# Editing a minibinder against an EthD domain-containing protein

The target is an EthD domain-containing protein from Sinimarinibacterium flocculans.

Target sequence: MLIFAKRRQDLSYDDFVAGYESSHVGLVDALTRSGLHKEMRAYCRNYLRHGHALSAPGRHVDFDLVVEAEFACAEDFALTMRNIAGDDEALDRVNADFDRLLDRSSLRYVVVDERDGGPLAASR

Starting binder sequence: SENELILVLVEMAIELIPIKDEEEQEELAEEAVKEYLKENGIDVSEEEKEEMKKMLLKMIMVMKLMA

Co-folded model of the target and the binder:
């Protein structure tokens, strides 16, 4: 699954990246260590560098973050959802953290068909 | 199955997560549950409908974590 989001307007890019990595990712890690959140096969945060020379100057992509989140199977995902939904303290921590960092109305969730390997992987 | 219901609720939650007004979000969650039950011919008590709505609202909160 890919998740697209904008940071809150009052955050600088650097403050957003530091806050998201320390707070949000730290929460995901804590819930994984407690067993409520099942281990993900992939959890990648892609912070979009709009000022980079290779990025389009017109901001053709109007997001600050693209997350890849992938479980080993649908059961692990469903169990994670049930476990956290059944724990009021975990729910409170999730909600207390989220709206400080992201523009909630910007969120887009999409399931993708991933293809890995290709020309570079063919040399293996 | 229980996992199938969770996935259905998650699909609804994805549509509702951008709604900032909590009262509006709760009203839309109630409507989403009612429509799902009607479309699938599922007849449940009013108490059970309310519990499904509460679970949907919790799914919205948990889906924020996936970001």
């Amino acid at each position: 699954m890919l998740i697209f989001a904008k940071r809150r307007q009052d955050l600088s890019y650097d403050d957003f990246v530091a806050g998201y990595e320390s707070s949000h990712v730290g929460l995901v890690d804590a819930l994984t260590r407690s067993g409520l959140h099942k281990e993900m096969r992939a959890y990648c945060r892609n912070y979009l560098r709009h000022g980079h020379a290779l990025s389009a100057p017109g901001r053709h992509v109007d997001f600050d973050l693209v997350v890849e989140a992938e479980f080993a199977c649908a059961e692990d995902f469903a169990l994670t959802m049930r476990n956290i939904a059944g724990d009021d303290e975990a729910l409170d921590r999730v909600n207390a953290d989220f709206d400080r960092l992201l523009d909630r109305s910007s969120l887009r969730y999409v399931v993708v068909d991933e293809r890995d390997g290709g020309p570079l992987a063919a040399s293996r | 199955s229980e996992n199938e219901l969770i996935l259905v609720l998650v699909e609804m939650a994805i549509e509702l997560i951008p709604i900032k007004d909590e009262e509006e979000q709760e009203e839309l969650a109630e409507e989403a549950v009612k429509e799902y039950l009607k479309e699938n011919g599922i007849d449940v008590s009013e108490e059970e409908k309310e519990e499904m709505k509460k679970m949907l609202l919790k799914m919205i909160m948990v889906m924020k974590l996936m970001a």

All structures and outcomes below are computed predictions, not laboratory measurements.

## Round 1

The edit is isoleucine 17 to aspartate, in the binder's first helix. Ile17 rests against target Leu107 and Tyr109 and makes a backbone hydrogen bond with target Arg104. The predicted effect is strongly negative, and the binder can no longer be placed reliably. A carboxylate probably suits these leucine and tyrosine neighbours poorly.

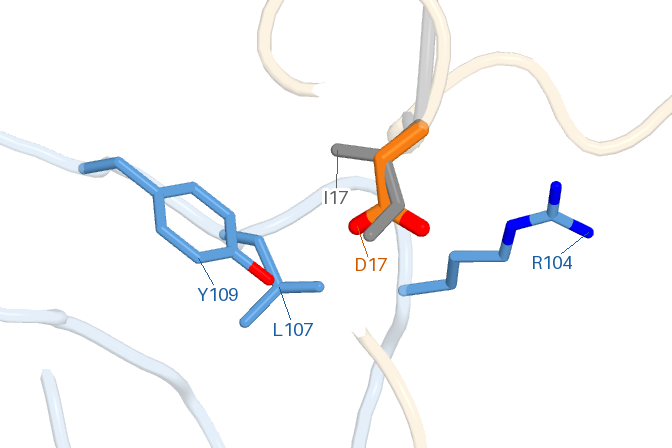
Isoleucine 17 to aspartate, overlaid on the earlier pose, with the old side chain gray, the new one orange and target Arg104, Leu107 and Tyr109 blue. Each close-up shows one of several predicted models, with close polar atoms joined by dashes; the text counts only contacts that most of the models share.

## Round 2

In the binder's third helix, the edit is lysine 58 to arginine. Lys58 touches target Ala85 and Leu91. The predicted effect is neutral, so lysine stays. Arginine keeps these contacts and adds a salt bridge to target Asp88 and a hydrogen bond to the Ala85 backbone. Competition from water may limit their value.

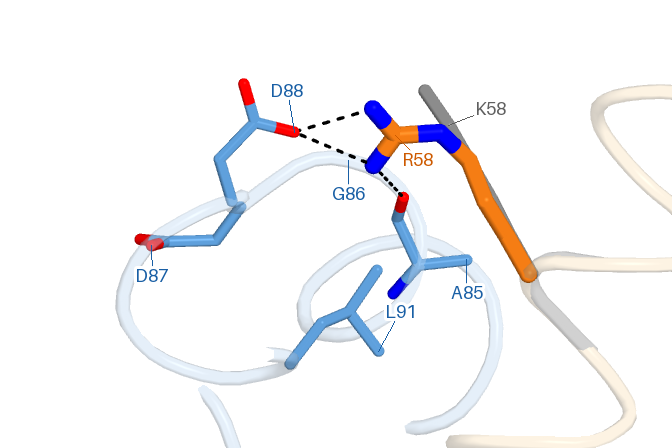
Lysine 58 to arginine, with target Ala85, Asp88 and Leu91.

## Round 3

This round changes glutamate 2 to glutamine, leucine 65 to phenylalanine, methionine 66 to phenylalanine and alanine 67 to phenylalanine. Glu2 forms a salt bridge with target Arg82. At the binder's other end, Leu65 nestles among target Leu27, Val28, Leu31, His37 and Val94, Met66 meets target Phe71 and Phe77, and Ala67 contacts target Tyr20 and Phe98.

The combination is expected to hurt badly, and it yields no dependable binding geometry. Consecutive aromatic rings may overcrowd the space around the binder's tip, though no edit is isolated here.

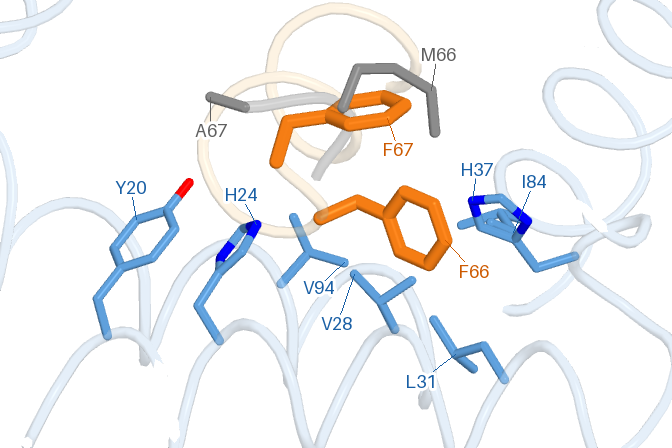
Alanine 67 and methionine 66 to phenylalanine, overlaid on the earlier pose, with target Tyr20, His24, Leu31 and His37.

## Round 4

The edits are leucine 7 to methionine, lysine 20 to glutamate, glutamine 25 to arginine and methionine 61 to phenylalanine. Leu7 touches target Phe77, Lys20 pairs with target Asp103, Gln25 grazes target Arg104, and Met61 lies against target Leu91 and Asn95.

Their predicted effect is strongly negative, with the binder's position left uncertain. A rigid ring at position 61 could be hard to accommodate, but the contacts do not identify a cause.

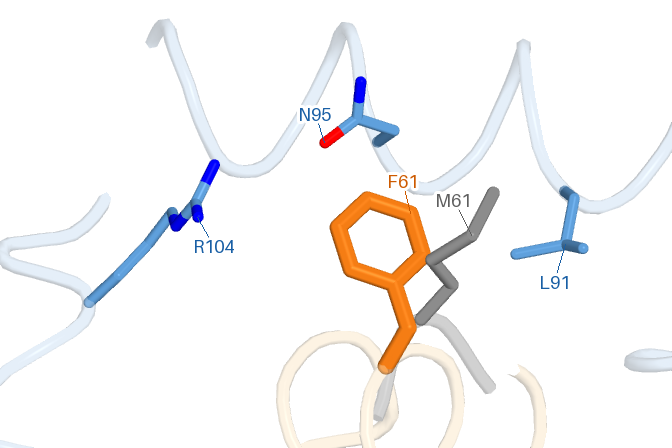
Methionine 61 to phenylalanine, with target Leu91, Asn95 and Arg104.

## Round 5

This round changes glutamine 25 to tyrosine, methionine 59 to phenylalanine, lysine 64 to methionine and leucine 65 to serine. Gln25 skims target Arg104, and Met59 touches target Met81. Lys64 hydrogen-bonds to target Asn95 and leans on Phe98, while Leu65 fills the target's hydrophobic pocket around Leu27, Val28 and Leu31.

Together the edits are expected to hurt. Tyr25 makes no lasting contact, Phe59 adds target Ala85, and Met64 trades the Asn95 bond for contacts that include target Leu107 and Tyr109. Ser65 keeps a backbone hydrogen bond to target His24 but otherwise reaches only Val94. Emptying that pocket plausibly outweighs the gains.

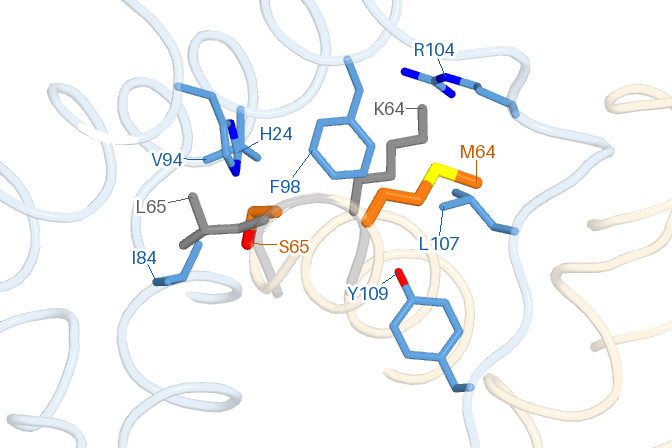
Leucine 65 to serine and lysine 64 to methionine, with target His24, Val94, Phe98, Leu107 and Tyr109.

## Round 6

The edit is isoleucine 14 to tyrosine, at a first-helix position that sits against target Tyr109. It is expected to hurt severely. No reliable complex emerges, perhaps because the longer, polar-tipped ring cannot fit where the compact isoleucine does.

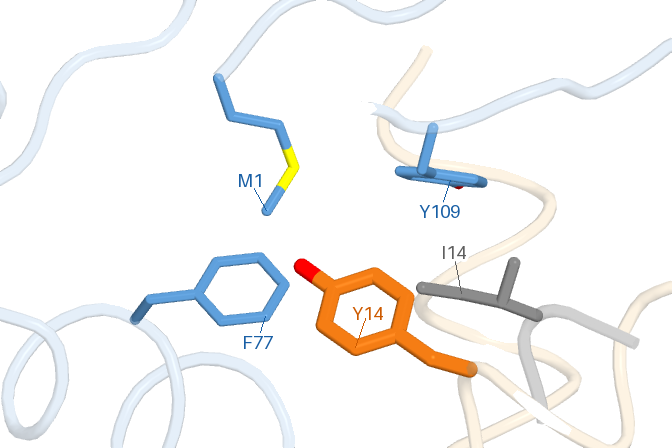
Isoleucine 14 to tyrosine, with target Met1, Phe77 and Tyr109.

## Round 7

The edits are asparagine 3 to leucine, proline 18 to lysine, leucine 65 to asparagine and alanine 67 to valine. Asn3 touches target Ala78 and hydrogen-bonds to Arg82, and Pro18 meets target Ser105. Leu65 occupies the hydrophobic pocket, with Ala67 by target Tyr20 and Phe98.

The predicted effect is negative, and the bound arrangement is uncertain. A polar amide in the pocket is a reasonable suspect, although the other edits may contribute.

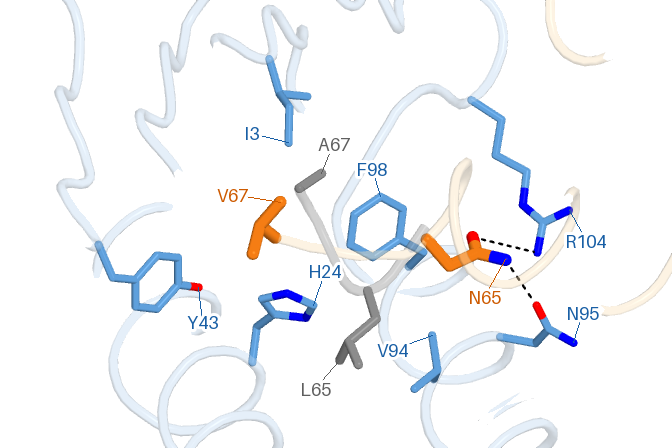
Alanine 67 to valine and leucine 65 to asparagine, with target Ile3, His24, Tyr43, Val94 and Phe98.

## Round 8

The edit is glutamate 2 to aspartate, shortening the side chain that pairs with target Arg82. It is expected to make little difference. Asp2 only brushes the arginine, which suggests that this salt bridge contributes little.

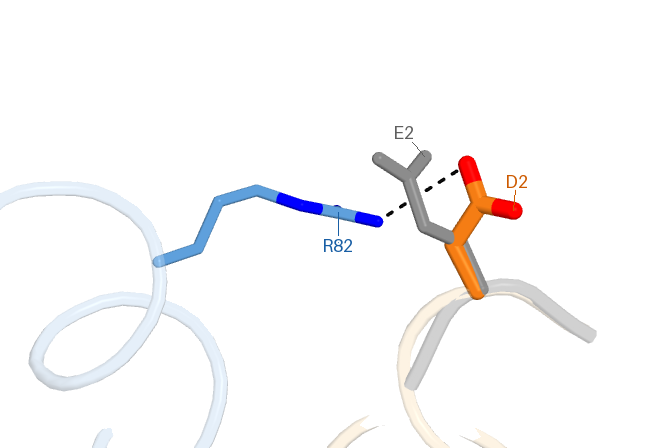
Glutamate 2 to aspartate, with target Arg82.

## Round 9

This round changes isoleucine 6 to arginine, leucine 7 to tyrosine, isoleucine 17 to leucine and methionine 55 to arginine. Ile6 lies across target Ala78, Met81 and Arg82, and Leu7 touches target Phe77. Ile17 meets target Leu107 and Tyr109, while Met55 hardly reaches target Ala85.

A strongly negative effect is predicted, without a trustworthy placement. Arg6 would put a positive charge beside target Arg82, which is one possible cause among several.

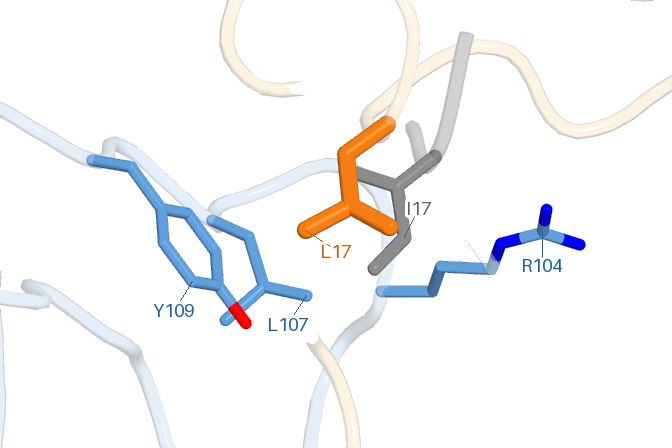
Isoleucine 17 to leucine, with target Arg104, Leu107 and Tyr109.

## Round 10

The edit is methionine 61 to threonine, where the binder's third helix touches target Leu91 and Asn95. It is expected to help, and the variant replaces the starting binder as the best design so far.

Thr61 keeps those neighbours, adds target Val94 and hydrogen-bonds to Asn95. Nearby, binder Leu65 reaches target Ile84 and binder Ala67 gains a backbone hydrogen bond to target Tyr43, although binder Met63 leaves target Phe77. The shorter side chain may let the helix settle more snugly. The Asn95 bond does not persist in later models, making it a less convincing explanation.

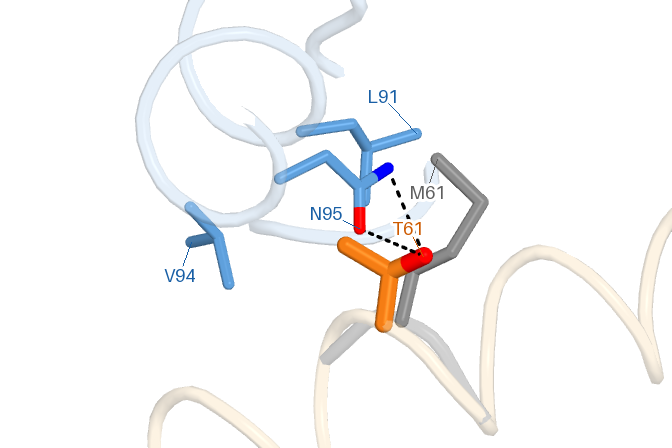
Methionine 61 to threonine, with target Leu91, Val94 and Asn95.

## Round 11

The edit is leucine 65 to proline. Leu65 contacts target Leu27, Val28, Leu31, Ile84 and Val94 and has a backbone hydrogen bond to His24. Against the best design so far, the predicted effect is strongly negative, and no credible bound position remains. Proline probably both distorts the helix and underfills the pocket.

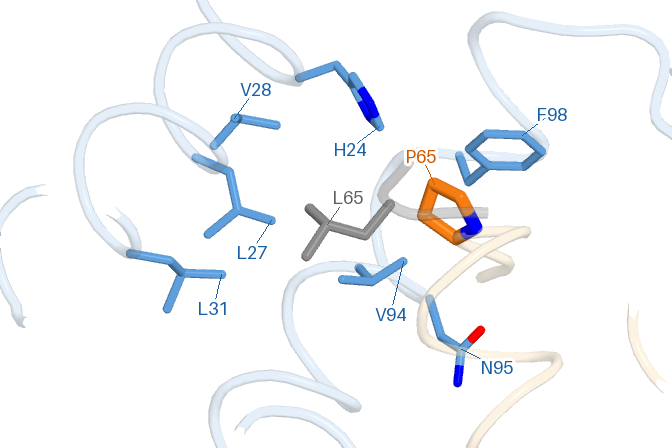
Leucine 65 to proline, overlaid on the earlier pose, with target His24, Leu27, Val28, Leu31 and Val94.

## Round 12

Glutamate 2 to aspartate returns, now in the Thr61 design, where Glu2 only grazes target Arg82. The edit is expected neither to help nor to hurt, and it is not kept. Aspartate's contact is similarly faint, again suggesting a peripheral position.

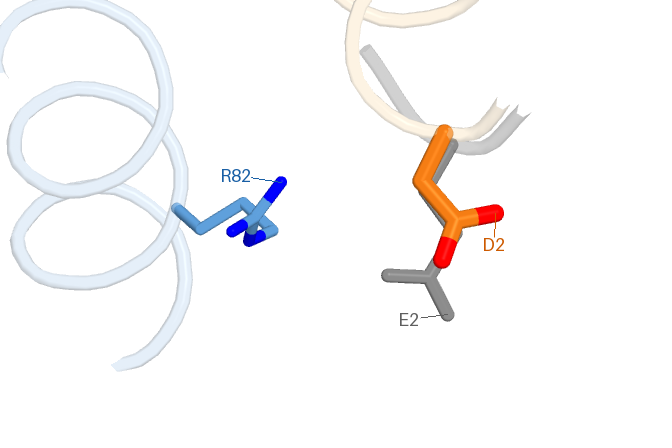
Glutamate 2 to aspartate, with target Arg82.

## Round 13

The edit is isoleucine 17 to tyrosine. Ile17 here sits among target Arg104, Leu107 and Tyr109. Tyrosine is expected to hurt greatly, and the binder's placement becomes unreliable. Taken with round 1, this suggests a site that needs modest size as well as nonpolar character.

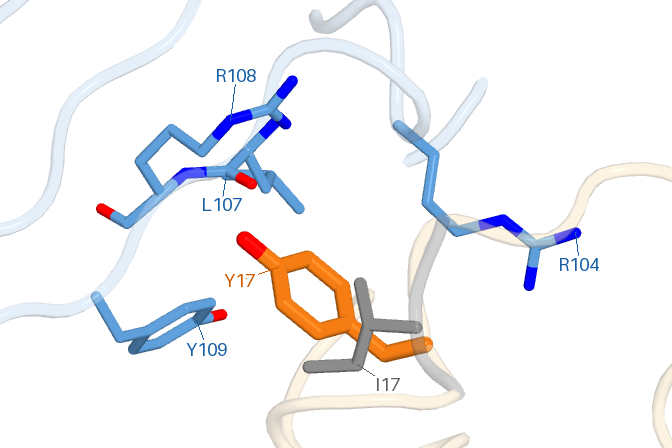
Isoleucine 17 to tyrosine, overlaid on the earlier pose, with target Arg104, Leu107, Arg108 and Tyr109.

## Round 14

The edit is methionine 59 to isoleucine, at a third-helix position touching target Met81. The predicted effect is positive, so Ile59 joins Thr61 in the best design so far.

Isoleucine touches the same partner. Elsewhere, binder Met63 gains target Phe77 and Met81 and binder Lys20 gains target Ser105, while the binder's tip loses contacts with target Ile84 and Phe98. A less flexible side chain may steady the local packing, but the contacts give no clear explanation.

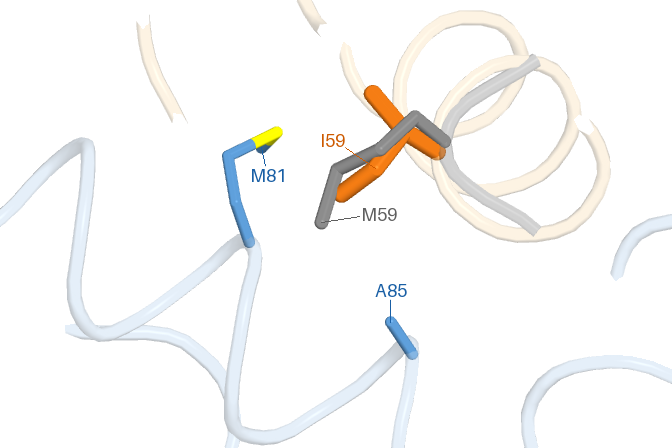
Methionine 59 to isoleucine, with target Met81 and Ala85.

## Round 15

This round changes glutamate 2 to glycine, isoleucine 6 to glutamine, lysine 20 to arginine and threonine 61 to isoleucine. Glu2 pairs with target Arg82, and Ile6 covers target Ala78, Met81 and Arg82. Lys20 contacts target Asp103, Arg104 and Ser105, and Thr61 meets target Leu91, Val94 and Asn95.

The set is expected to hurt badly and gives no well-defined complex. Lost hydrophobic contact at position 6 or added bulk at 61 could be responsible, but their effects cannot be separated.

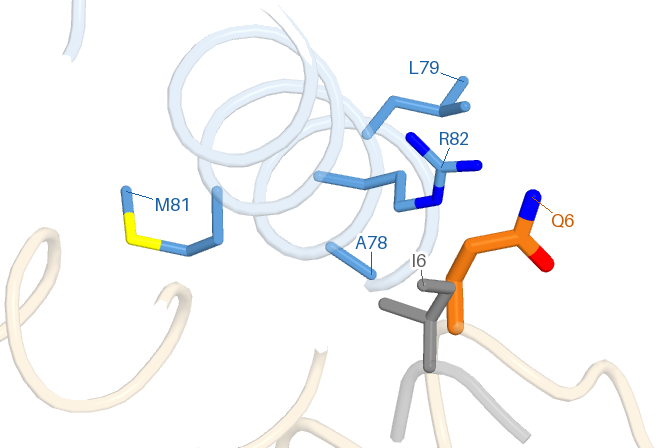
Isoleucine 6 to glutamine, with target Ala78, Leu79, Met81 and Arg82.

## Round 16

The edit is methionine 66 to leucine, at the end of the third helix, where Met66 now touches target Phe71 and Met81. The predicted effect is negligible, so methionine stays. Leu66 keeps Phe71 and exchanges Met81 for target Ile3 and Ala69, apparently an even trade of nonpolar contacts.

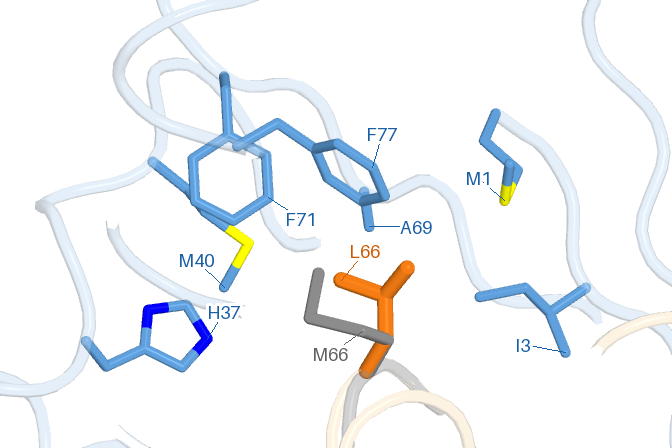
Methionine 66 to leucine, with target Ile3, Ala69, Phe71 and Phe77.

## Round 17

The edits are valine 10 to serine, proline 18 to serine, lysine 20 to glutamate and methionine 66 to leucine. Val10 touches target Phe77 and Met81, and Met66 touches target Phe71 and Met81. In the loop after the first helix, Pro18 meets target Ser105 and Lys20 forms a salt bridge with target Asp103.

This combination is expected to help, and all its edits enter the best design so far. Ser10 keeps only Phe77, Ser18 still meets Ser105, and Leu66 contacts Phe71, Phe77 and Met81. Binder Leu65 also regains target His37. Glu20 gives up the salt bridge and puts a like charge near Asp103, so that pairing appears dispensable. The binder's tip may seat better, but Leu66 alone is neutral in round 16, and no single edit can take the credit.

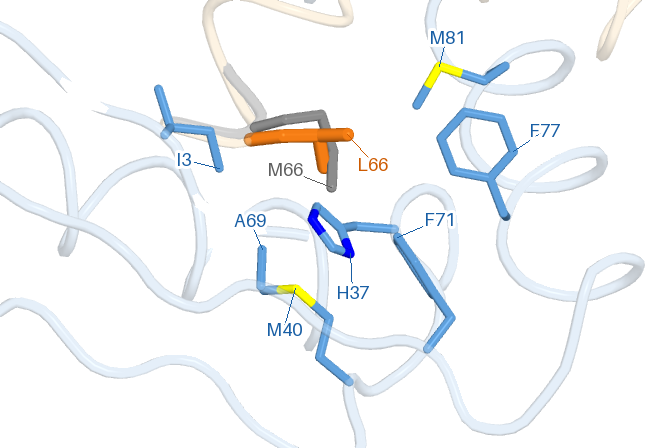
Methionine 66 to leucine, with target His37, Phe71, Phe77 and Met81.

## Round 18

This round changes serine 10 to aspartate, glutamate 20 to aspartate, lysine 58 to histidine and leucine 65 to glutamine. Ser10 touches target Phe77, Glu20 meets target Ser105, Lys58 lies along target Ala85 and Leu91, and Leu65 fills the hydrophobic pocket.

The predicted effect is strongly negative, with no dependable fit to the target. As in rounds 5 and 7, a polar residue at 65 is a likely contributor, and a charge beside Phe77 may add to the cost.

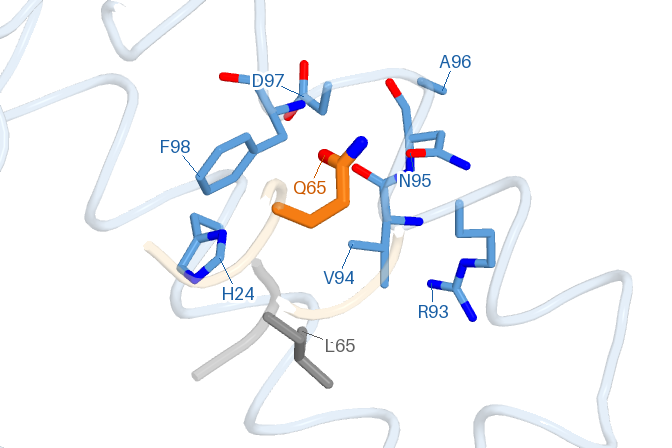
Leucine 65 to glutamine, overlaid on the earlier pose, with target His24, Val94, Asn95 and Phe98.

## Round 19

The edits are asparagine 3 to isoleucine, isoleucine 17 to valine, lysine 54 to glutamate and lysine 64 to phenylalanine. Asn3 contacts target Ala78 and Arg82, and Ile17 rests on target Leu107 and Tyr109. Lys54 has no consistent target partner, while Lys64 contacts target Asn95, Phe98 and Arg104.

Overall the predicted effect is neutral, and none of the edits is kept. Ile3 trades the Arg82 hydrogen bond for target Leu79, Val17 keeps Tyr109 but loses Leu107, and Glu54 stays unengaged. Phe64 retains Phe98, shedding both the Asn95 hydrogen bond and the like charge near Arg104. Small gains and losses may cancel.

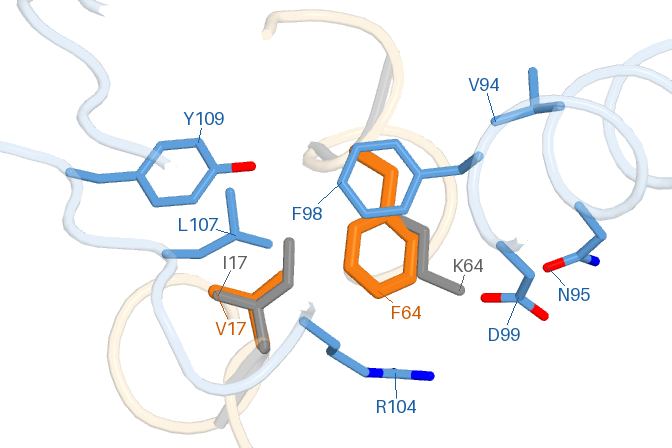
Lysine 64 to phenylalanine and isoleucine 17 to valine, with target Asn95, Phe98, Arg104, Leu107 and Tyr109.

## The resulting design

The best design overall comes from round 17 and is predicted to be far better than the start. It carries Thr61 from round 10 and Ile59 from round 14, along with Ser10, Ser18, Glu20 and Leu66.

Final binder sequence: SENELILVLSEMAIELISIEDEEEQEELAEEAVKEYLKENGIDVSEEEKEEMKKMLLKIITVMKLLA

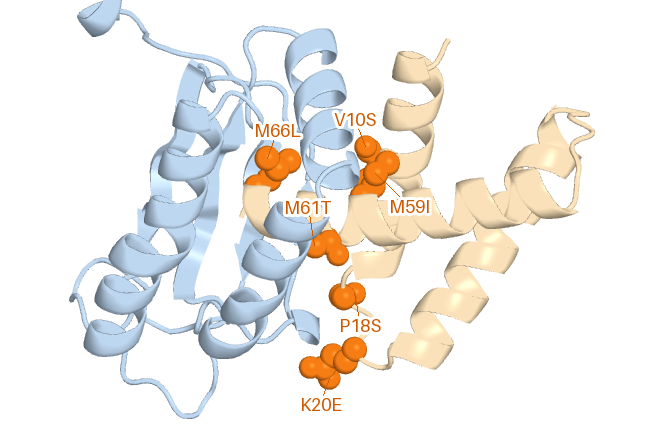
The final complex, with the target pale blue, the binder pale orange and side chains that differ from the start as orange spheres.

## What this target wants from a binder

The predictions favor a mostly nonpolar interface built on the end of the binder's third helix. Leu65 fills the pocket lined by target Leu27, Val28, Leu31 and Val94, and either leucine or methionine at 66 suits target Phe71. Threonine is favored over methionine at 61, beside target Leu91 and Val94, and isoleucine over methionine at 59. Binder Val62 and Met63 also make nonpolar contacts, though no edit tests them.

On the first helix, the predictions favor compact aliphatic side chains at 14 and 17, against target Tyr109, and probably a hydrophobic one at 6, against target Met81. Salt bridges seem to matter less: adding one at 58 or weakening one at 2 changes little, and the best design does without the one at 20.

The clearest things to avoid, by these predictions, are tyrosine at 14 or 17, aspartate at 17 and proline at 65. Polar residues at 65 and a run of aromatic rings at 65 to 67 also look unfavorable, although that evidence comes only from combined edits.